The target was a phage tail terminator family protein from Eubacteriales.

Target sequence: MNTMIDVIRAVSGLVEQVFGAPPTTKDITEGFNRPCTYVQPTLMQTSLEGGLRHDSYSIEIIRFGPRTRDGWLGLLEAQASLAETLENPIPIGSTFFLYPEEVDFDLRRNEMTLITSFDVDIFQIRPETDVTKEFMEELTIRKD

Starting minibinder sequence: PIILEIKPGMSIEEIGEKAREAAKISDDVKLEISKPLSREEIVELLNQAPPPLRKQLIEYYKKQ

This is the structural model for those sequences.
Amino acid sequence: MNTMIDVIRAVSGLVEQVFGAPPTTKDITEGFNRPCTYVQPTLMQTSLEGGLRHDSYSIEIIRFGPRTRDGWLGLLEAQASLAETLENPIPIGSTFFLYPEEVDFDLRRNEMTLITSFDVDIFQIRPETDVTKEFMEELTIRKD
Amino acid sequence: PIILEIKPGMSIEEIGEKAREAAKISDDVKLEISKPLSREEIVELLNQAPPPLRKQLIEYYKKQ
């Protein structure tokens, strides 16, 4: 299972639901046409203890609205829709749920931009590799 | 606090659903685990359970 790709796909579906189009795949620095939406994950923290991998990500949804009066109203409506949607867990298949936390909105009228960010936590089994496990067992035998 | 007991015969999906229902009612939900869980089962629960249960599940995982 390629967990972060699955997360991005789920968030992209949410973007399509709210904005009527999926996020763009272009790099934001290559220029863009309004309206468009970007989804940018950032790995904030990872830990591995006893084979339990715990990754914490910050997810940013960056919406560039049209530079019109209706574009501004559209951003206000989108903010309300995202706030309601992100109050609920986001299912990924039948066995995985994202729980958005620390939801934040940065609405910039002079740039006709809405930045929505939230944190998610992902847990995976990451057993010790067979090589690592064998090495540790050999060390234990030598000590005896 | 709302007590969520994990009993033999409960599926992980059932436990997750009950956990979500409990978390809507209270921020203070406690797990009582009445059967051994494998590490794989604990991680599956971690990805289905709401945040109030995560610390308890992580602590349970570390003791295995």

All structures and rankings below were computational predictions, and none was measured in a laboratory.

The binder substitution A49I ranked about level with the starting design, which remained the template. In the loop after helix 2, alanine and isoleucine alike only grazed target Y99, so the larger side chain added little. Elsewhere, binder R20 reached target P89, while binder R54 traded its salt bridges for packing on target Y99.

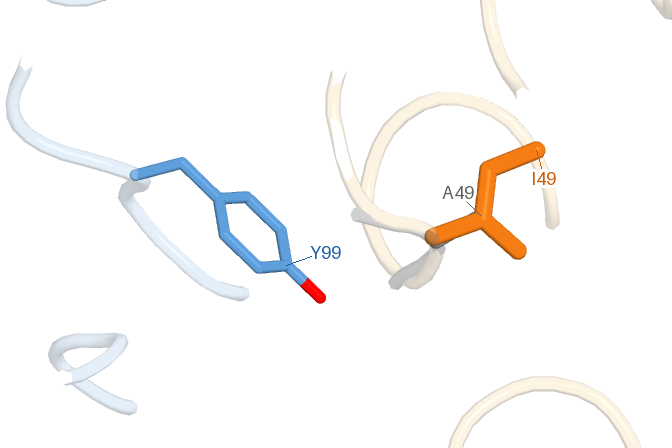
A49I beside target Y99, with the old side chain in gray, the new one in orange and the target in blue. Each close-up shows one of several predicted models, with close polar atoms joined by dashes; the text follows the consensus of the predictions, so the two can differ.

R39K+L46F, both in helix 2, ranked worse. In the template, R39 hydrogen-bonded to the backbone of target G50, and L46 lay against target L52 and F123. The mutant could not be placed reliably on the target. Lysine's shorter reach or phenylalanine's bulk may have been responsible.

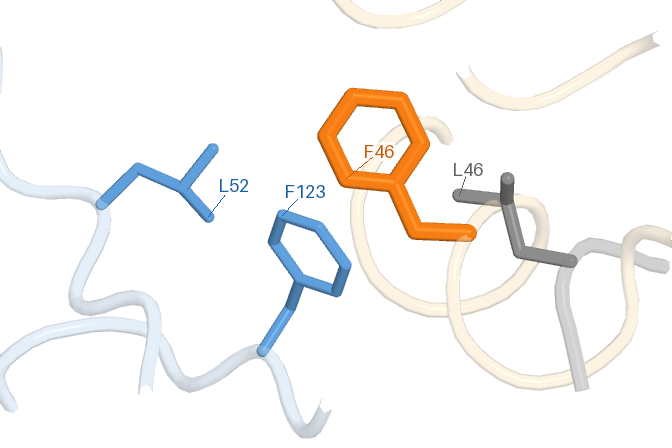
L46F with target L52 and F123.

N47L+P50R ranked far worse. N47 in helix 2 had packed against target F96 and F123 and hydrogen-bonded to the backbones of target F97 and F123, while loop residue P50 had rested on target Y99. No dependable binding mode emerged. Leucine lacks asparagine's polar amide and arginine lacks proline's rigidity, so either substitution could have unsettled this region.

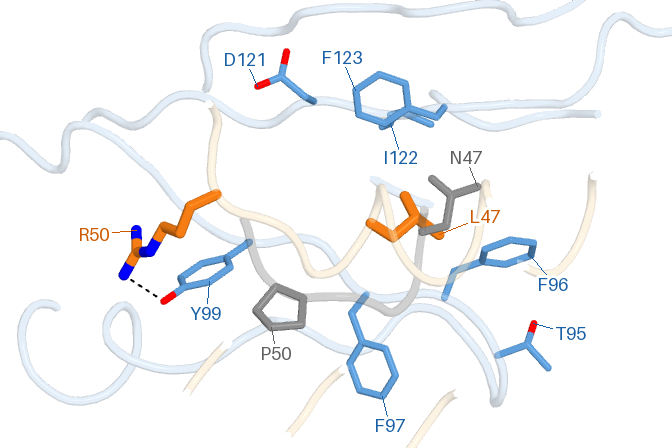
N47L+P50R among target residues including F96, F97, Y99 and F123.

The helix 2 mutant E40L+V43W ranked worse. Position 40 stayed at the fringe of target I125. W43 kept valine's contacts with target F123, Q124 and I125, adding target F96 and a hydrogen bond to the F123 backbone. However, binder N47 stopped packing on F123 and binder R54 lost its salt bridge to target E101, suggesting that the large indole gained contacts at its neighbors' expense.

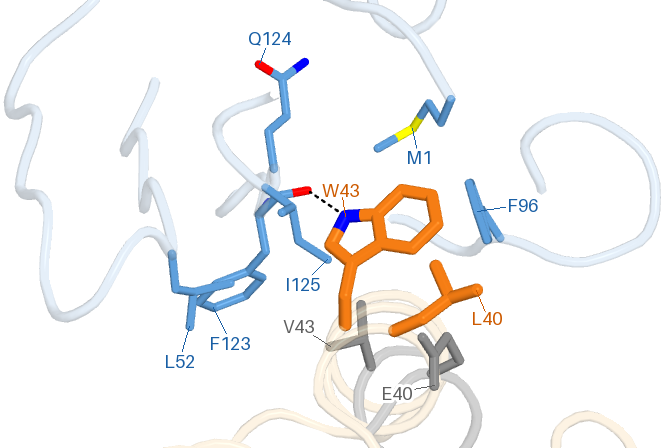
E40L+V43W near target residues including F96, F123, Q124 and I125.

R39S+Y61T also ranked worse. R39 had hydrogen-bonded to the backbone of target G50, and Y61 in helix 3 had both packed on target G50 and L52 and bonded to their backbones. The shorter replacements probably could not span these gaps, although the modelled complex was too uncertain to show it.

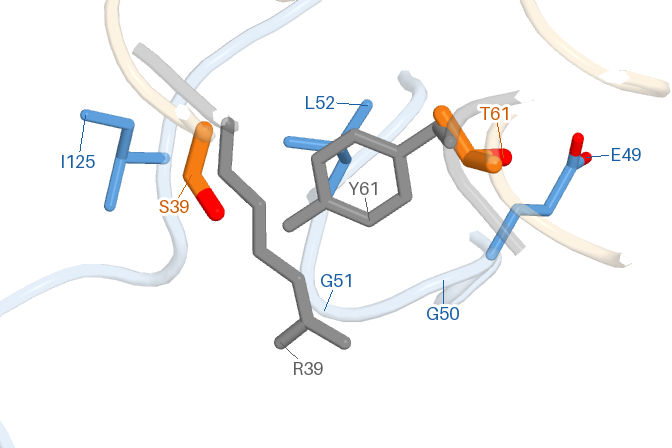
R39S+Y61T with target E49, G50, G51, L52 and I125.

R54H ranked better and became the template. In helix 3, histidine gave up arginine's salt bridges to target E101 and D121 but stayed against target F123, and binder E13 gained contact with target T95. A compact ring may have suited this aromatic neighbor, and the salt bridges appeared dispensable.

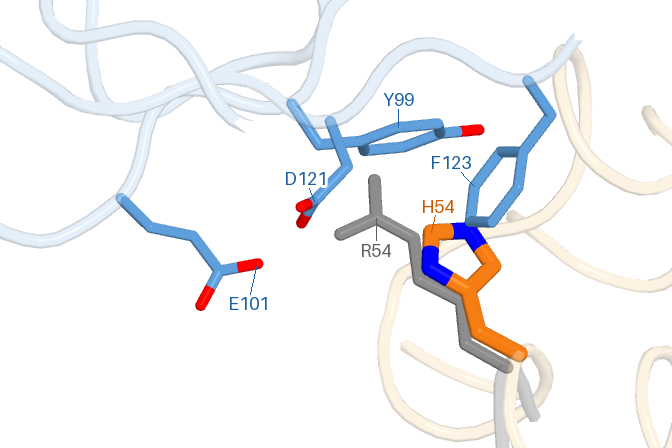
R54H with target Y99, E101, D121 and F123.

On the new template, L46Y ranked far worse. Leucine had fitted against target L52 and F123, whereas the mutant found no convincing position. Together with the earlier L46F mutant, this suggested that the hydrophobic patch had little room for a rigid aromatic side chain.

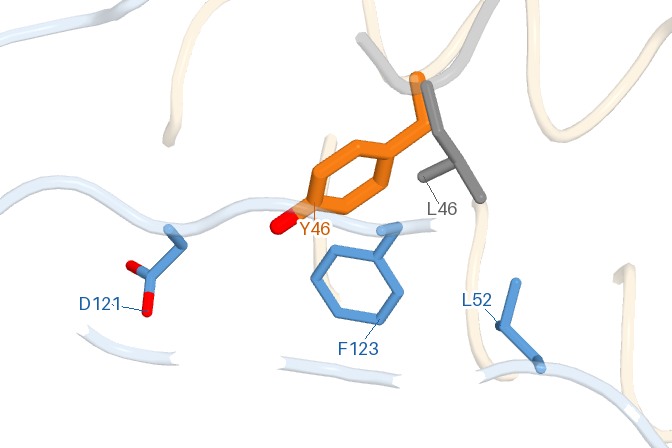
L46Y beside target L52, D121 and F123.

R20F+Y61G likewise ranked far worse. R20 in helix 1 had covered target F97 and Y99, and Y61 had packed on target L52 and I125 while bonding to the target backbone. The mutant's placement was unreliable. Losing these interactions, or loosening helix 3 with glycine, could have explained the drop.

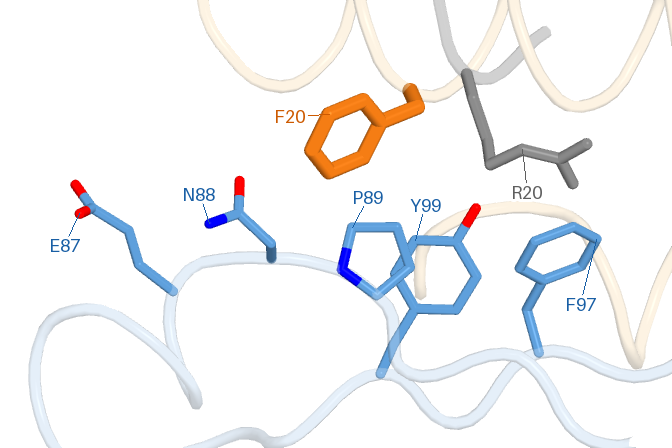
R20F near target residues including P89, F97 and Y99.

G16A+S34K ranked better, and both substitutions were carried forward. Neither position 16 in helix 1 nor position 34 in a loop touched the target consistently, before or after. Binder R20 gained packing on target P89 and a hydrogen bond to target Y99, while binder E13 left target T95. Alanine may have steadied the helix bearing R20, but its effect was not separated from that of S34K.

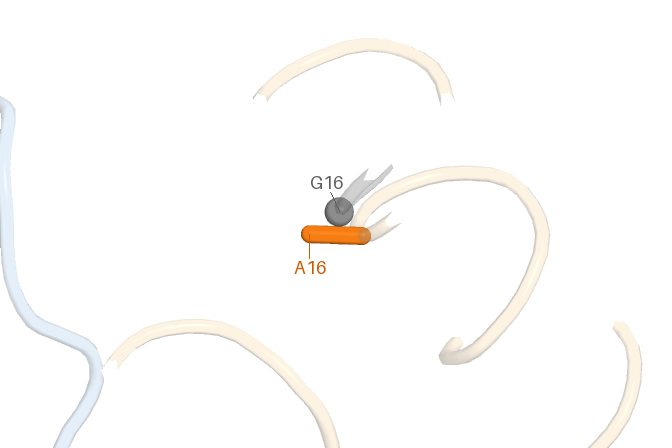
G16A, with no target residue near enough to be drawn.

P52Q+Y61F, both in helix 3, ranked better and became the template. Position 52 made no lasting target contact with either side chain. F61 lost tyrosine's hydrogen bonds but extended its packing from target L52 to G51 and I125, and binder H54 now met target D121. Broader nonpolar contact plausibly helped, though Q52 may also have contributed.

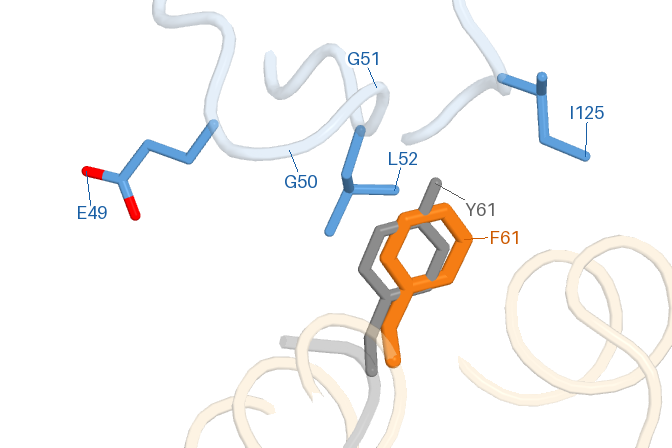
Y61F with target E49, G50, G51, L52 and I125.

With A19M+P51K, the design ranked worse. Position 19 in helix 1 remained outside the steady interface. At the start of helix 3, K51 gained a backbone hydrogen bond to target E101 but lost proline's packing on target Y99. Binder R20 also lost its contact with target F97 and its hydrogen bond to Y99, so poorer coverage of these aromatics was a possible cause.

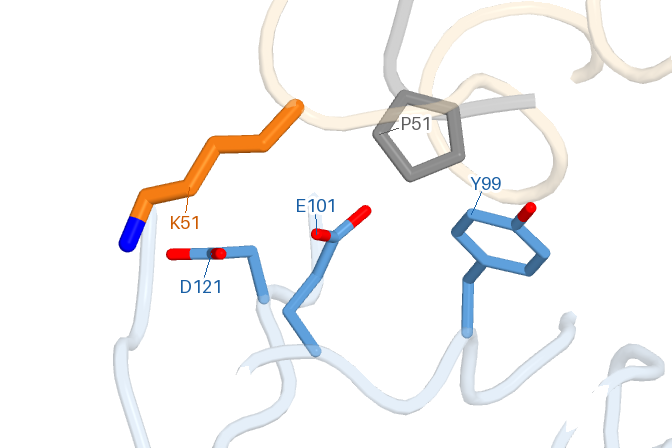
P51K beside target Y99, E101 and D121.

R20F+H54K ranked far worse. F20 still touched target P89 and Y99, but lost target F97 and the hydrogen bond to Y99. K54 formed salt bridges to target E101 and D121 while leaving target F123. The backbone hydrogen bonds from binder N47 to target F97 and from binder Q48 to target Y99 also disappeared. The new charge pairs apparently could not offset a looser fit along this target strand.

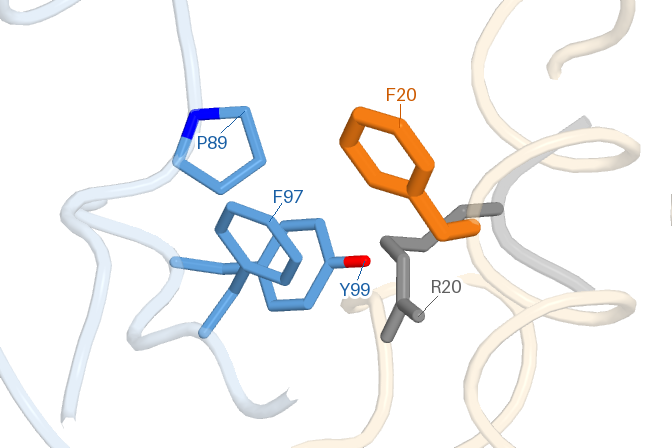
R20F with target P89, F97 and Y99.

I2L+L46M left the ranking essentially unchanged and was not adopted. Position 2 in strand 1 had no consistent target contact, and M46 reproduced leucine's packing on target L52 and F123. Flexible methionine seemed to fit where aromatic rings had not, even though binder H54 and K62 stopped packing on target D121 and E49, respectively.

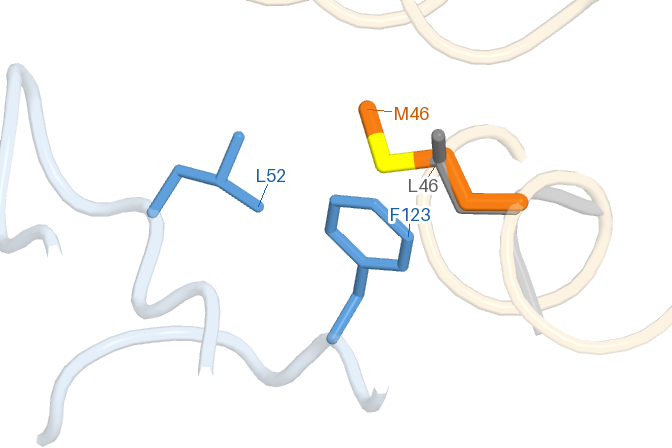
L46M beside target L52 and F123.

The mutant Q48R+F61Y ranked worse. In helix 2, R48 retained contact with target T95 and the backbone bond to target Y99, and added a hydrogen bond to the backbone of target S94, but left target F97. Y61 regained its bond to the backbone of target G50 while losing target G51 and I125. Both substitutions exchanged packing for hydrogen bonding, and either could have carried the cost.

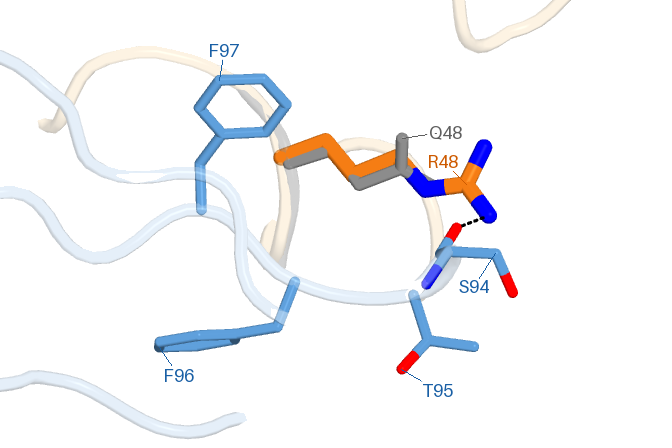
Q48R with target S94, T95, F96 and F97.

The reversion H54R ranked on a par with the template, so histidine stayed. Arginine restored the salt bridges to target E101 and D121 and kept the packing on target D121 and F123. The salt bridges again brought no evident benefit. Histidine's earlier advantage did not recur in this background, which the contacts did not explain.

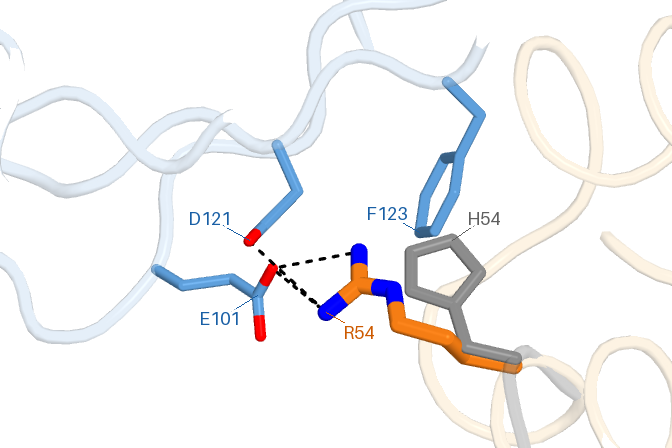
H54R with target E101, D121 and F123.

P1E+P50A, both in loops, ranked worse. Position 1 had no stable contact either way, and A50 still lay on target Y99. However, Y99 lost its hydrogen bonds with binder R20 and the backbone of binder Q48. P50 may have held the loop in a shape that supported them, although an effect of P1E could not be excluded.

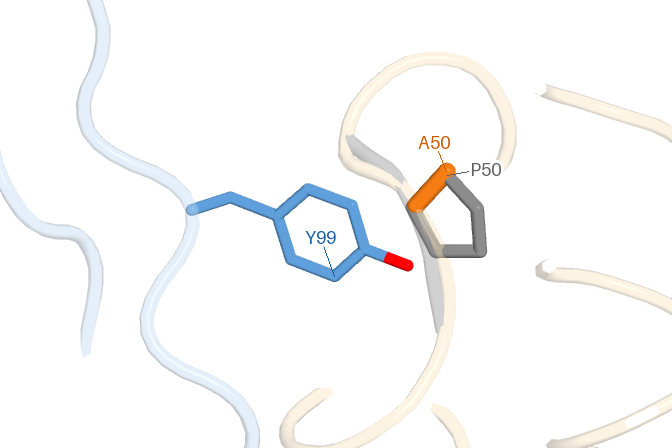
P50A beside target Y99.

E40P+F61D ranked about the same, and the template was retained. P40, like glutamate, contacted target I125, while D61 kept only target L52. Binder R39 gave up its bond to target G50 and packed on target G51, L52 and I125, perhaps standing in for the missing ring. Binder V43 and L46 lost contact with target F123 and L52, respectively.

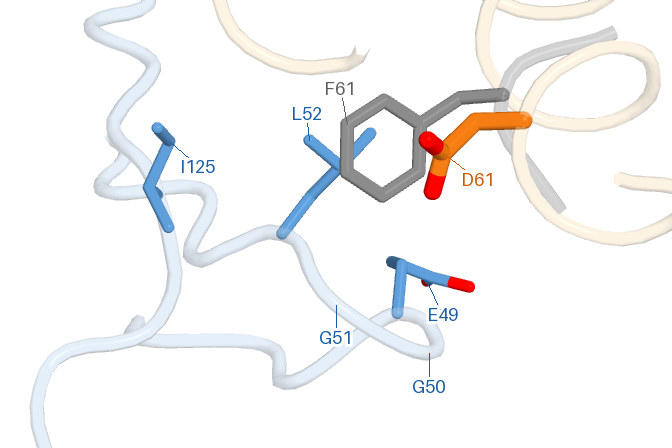
F61D with target E49, G50, G51, L52 and I125.

The best design carried G16A+S34K+P52Q+R54H+Y61F. It ranked far better than the starting design, and its interface was predicted with confidence.

Final sequence: PIILEIKPGMSIEEIAEKAREAAKISDDVKLEIKKPLSREEIVELLNQAPPQLHKQLIEYFKKQ

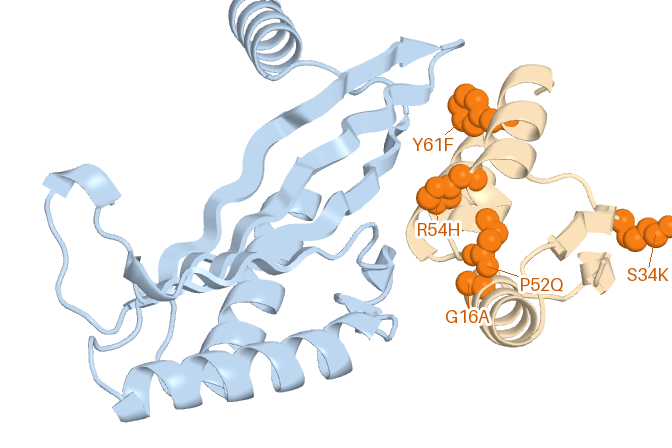
The final complex, with the target in pale blue, the binder in pale orange and side chains that differ from the start as orange spheres.

Overall, the predictions favored covering target L52, F123 and I125 with moderately sized aliphatic side chains, as binder V43, L46 and I58 did. Position 46 accepted leucine or methionine. Phenylalanine at 61 extended this packing, although aspartate was tolerated alongside E40P. Position 54 took histidine or arginine, both of which reached target F123, with no clear reward for salt bridges. At the rim, binder R39 bonded to the backbone of target G50 and binder K62 paired with target E49.

Along target F97 and Y99, the predictions favored keeping the backbone hydrogen bonds of binder N47 and Q48, prolines at 50 and 51, and an arginine at 20 that could both pack and hydrogen-bond. Substitutions outside the contact surface, as in G16A+S34K, could also help. The clearest thing to avoid was tyrosine at binder position 46. Paired substitutions argued more tentatively against aromatics at 20, 43 or 46, replacing N47 or either interface proline, and trading established packing for new polar contacts.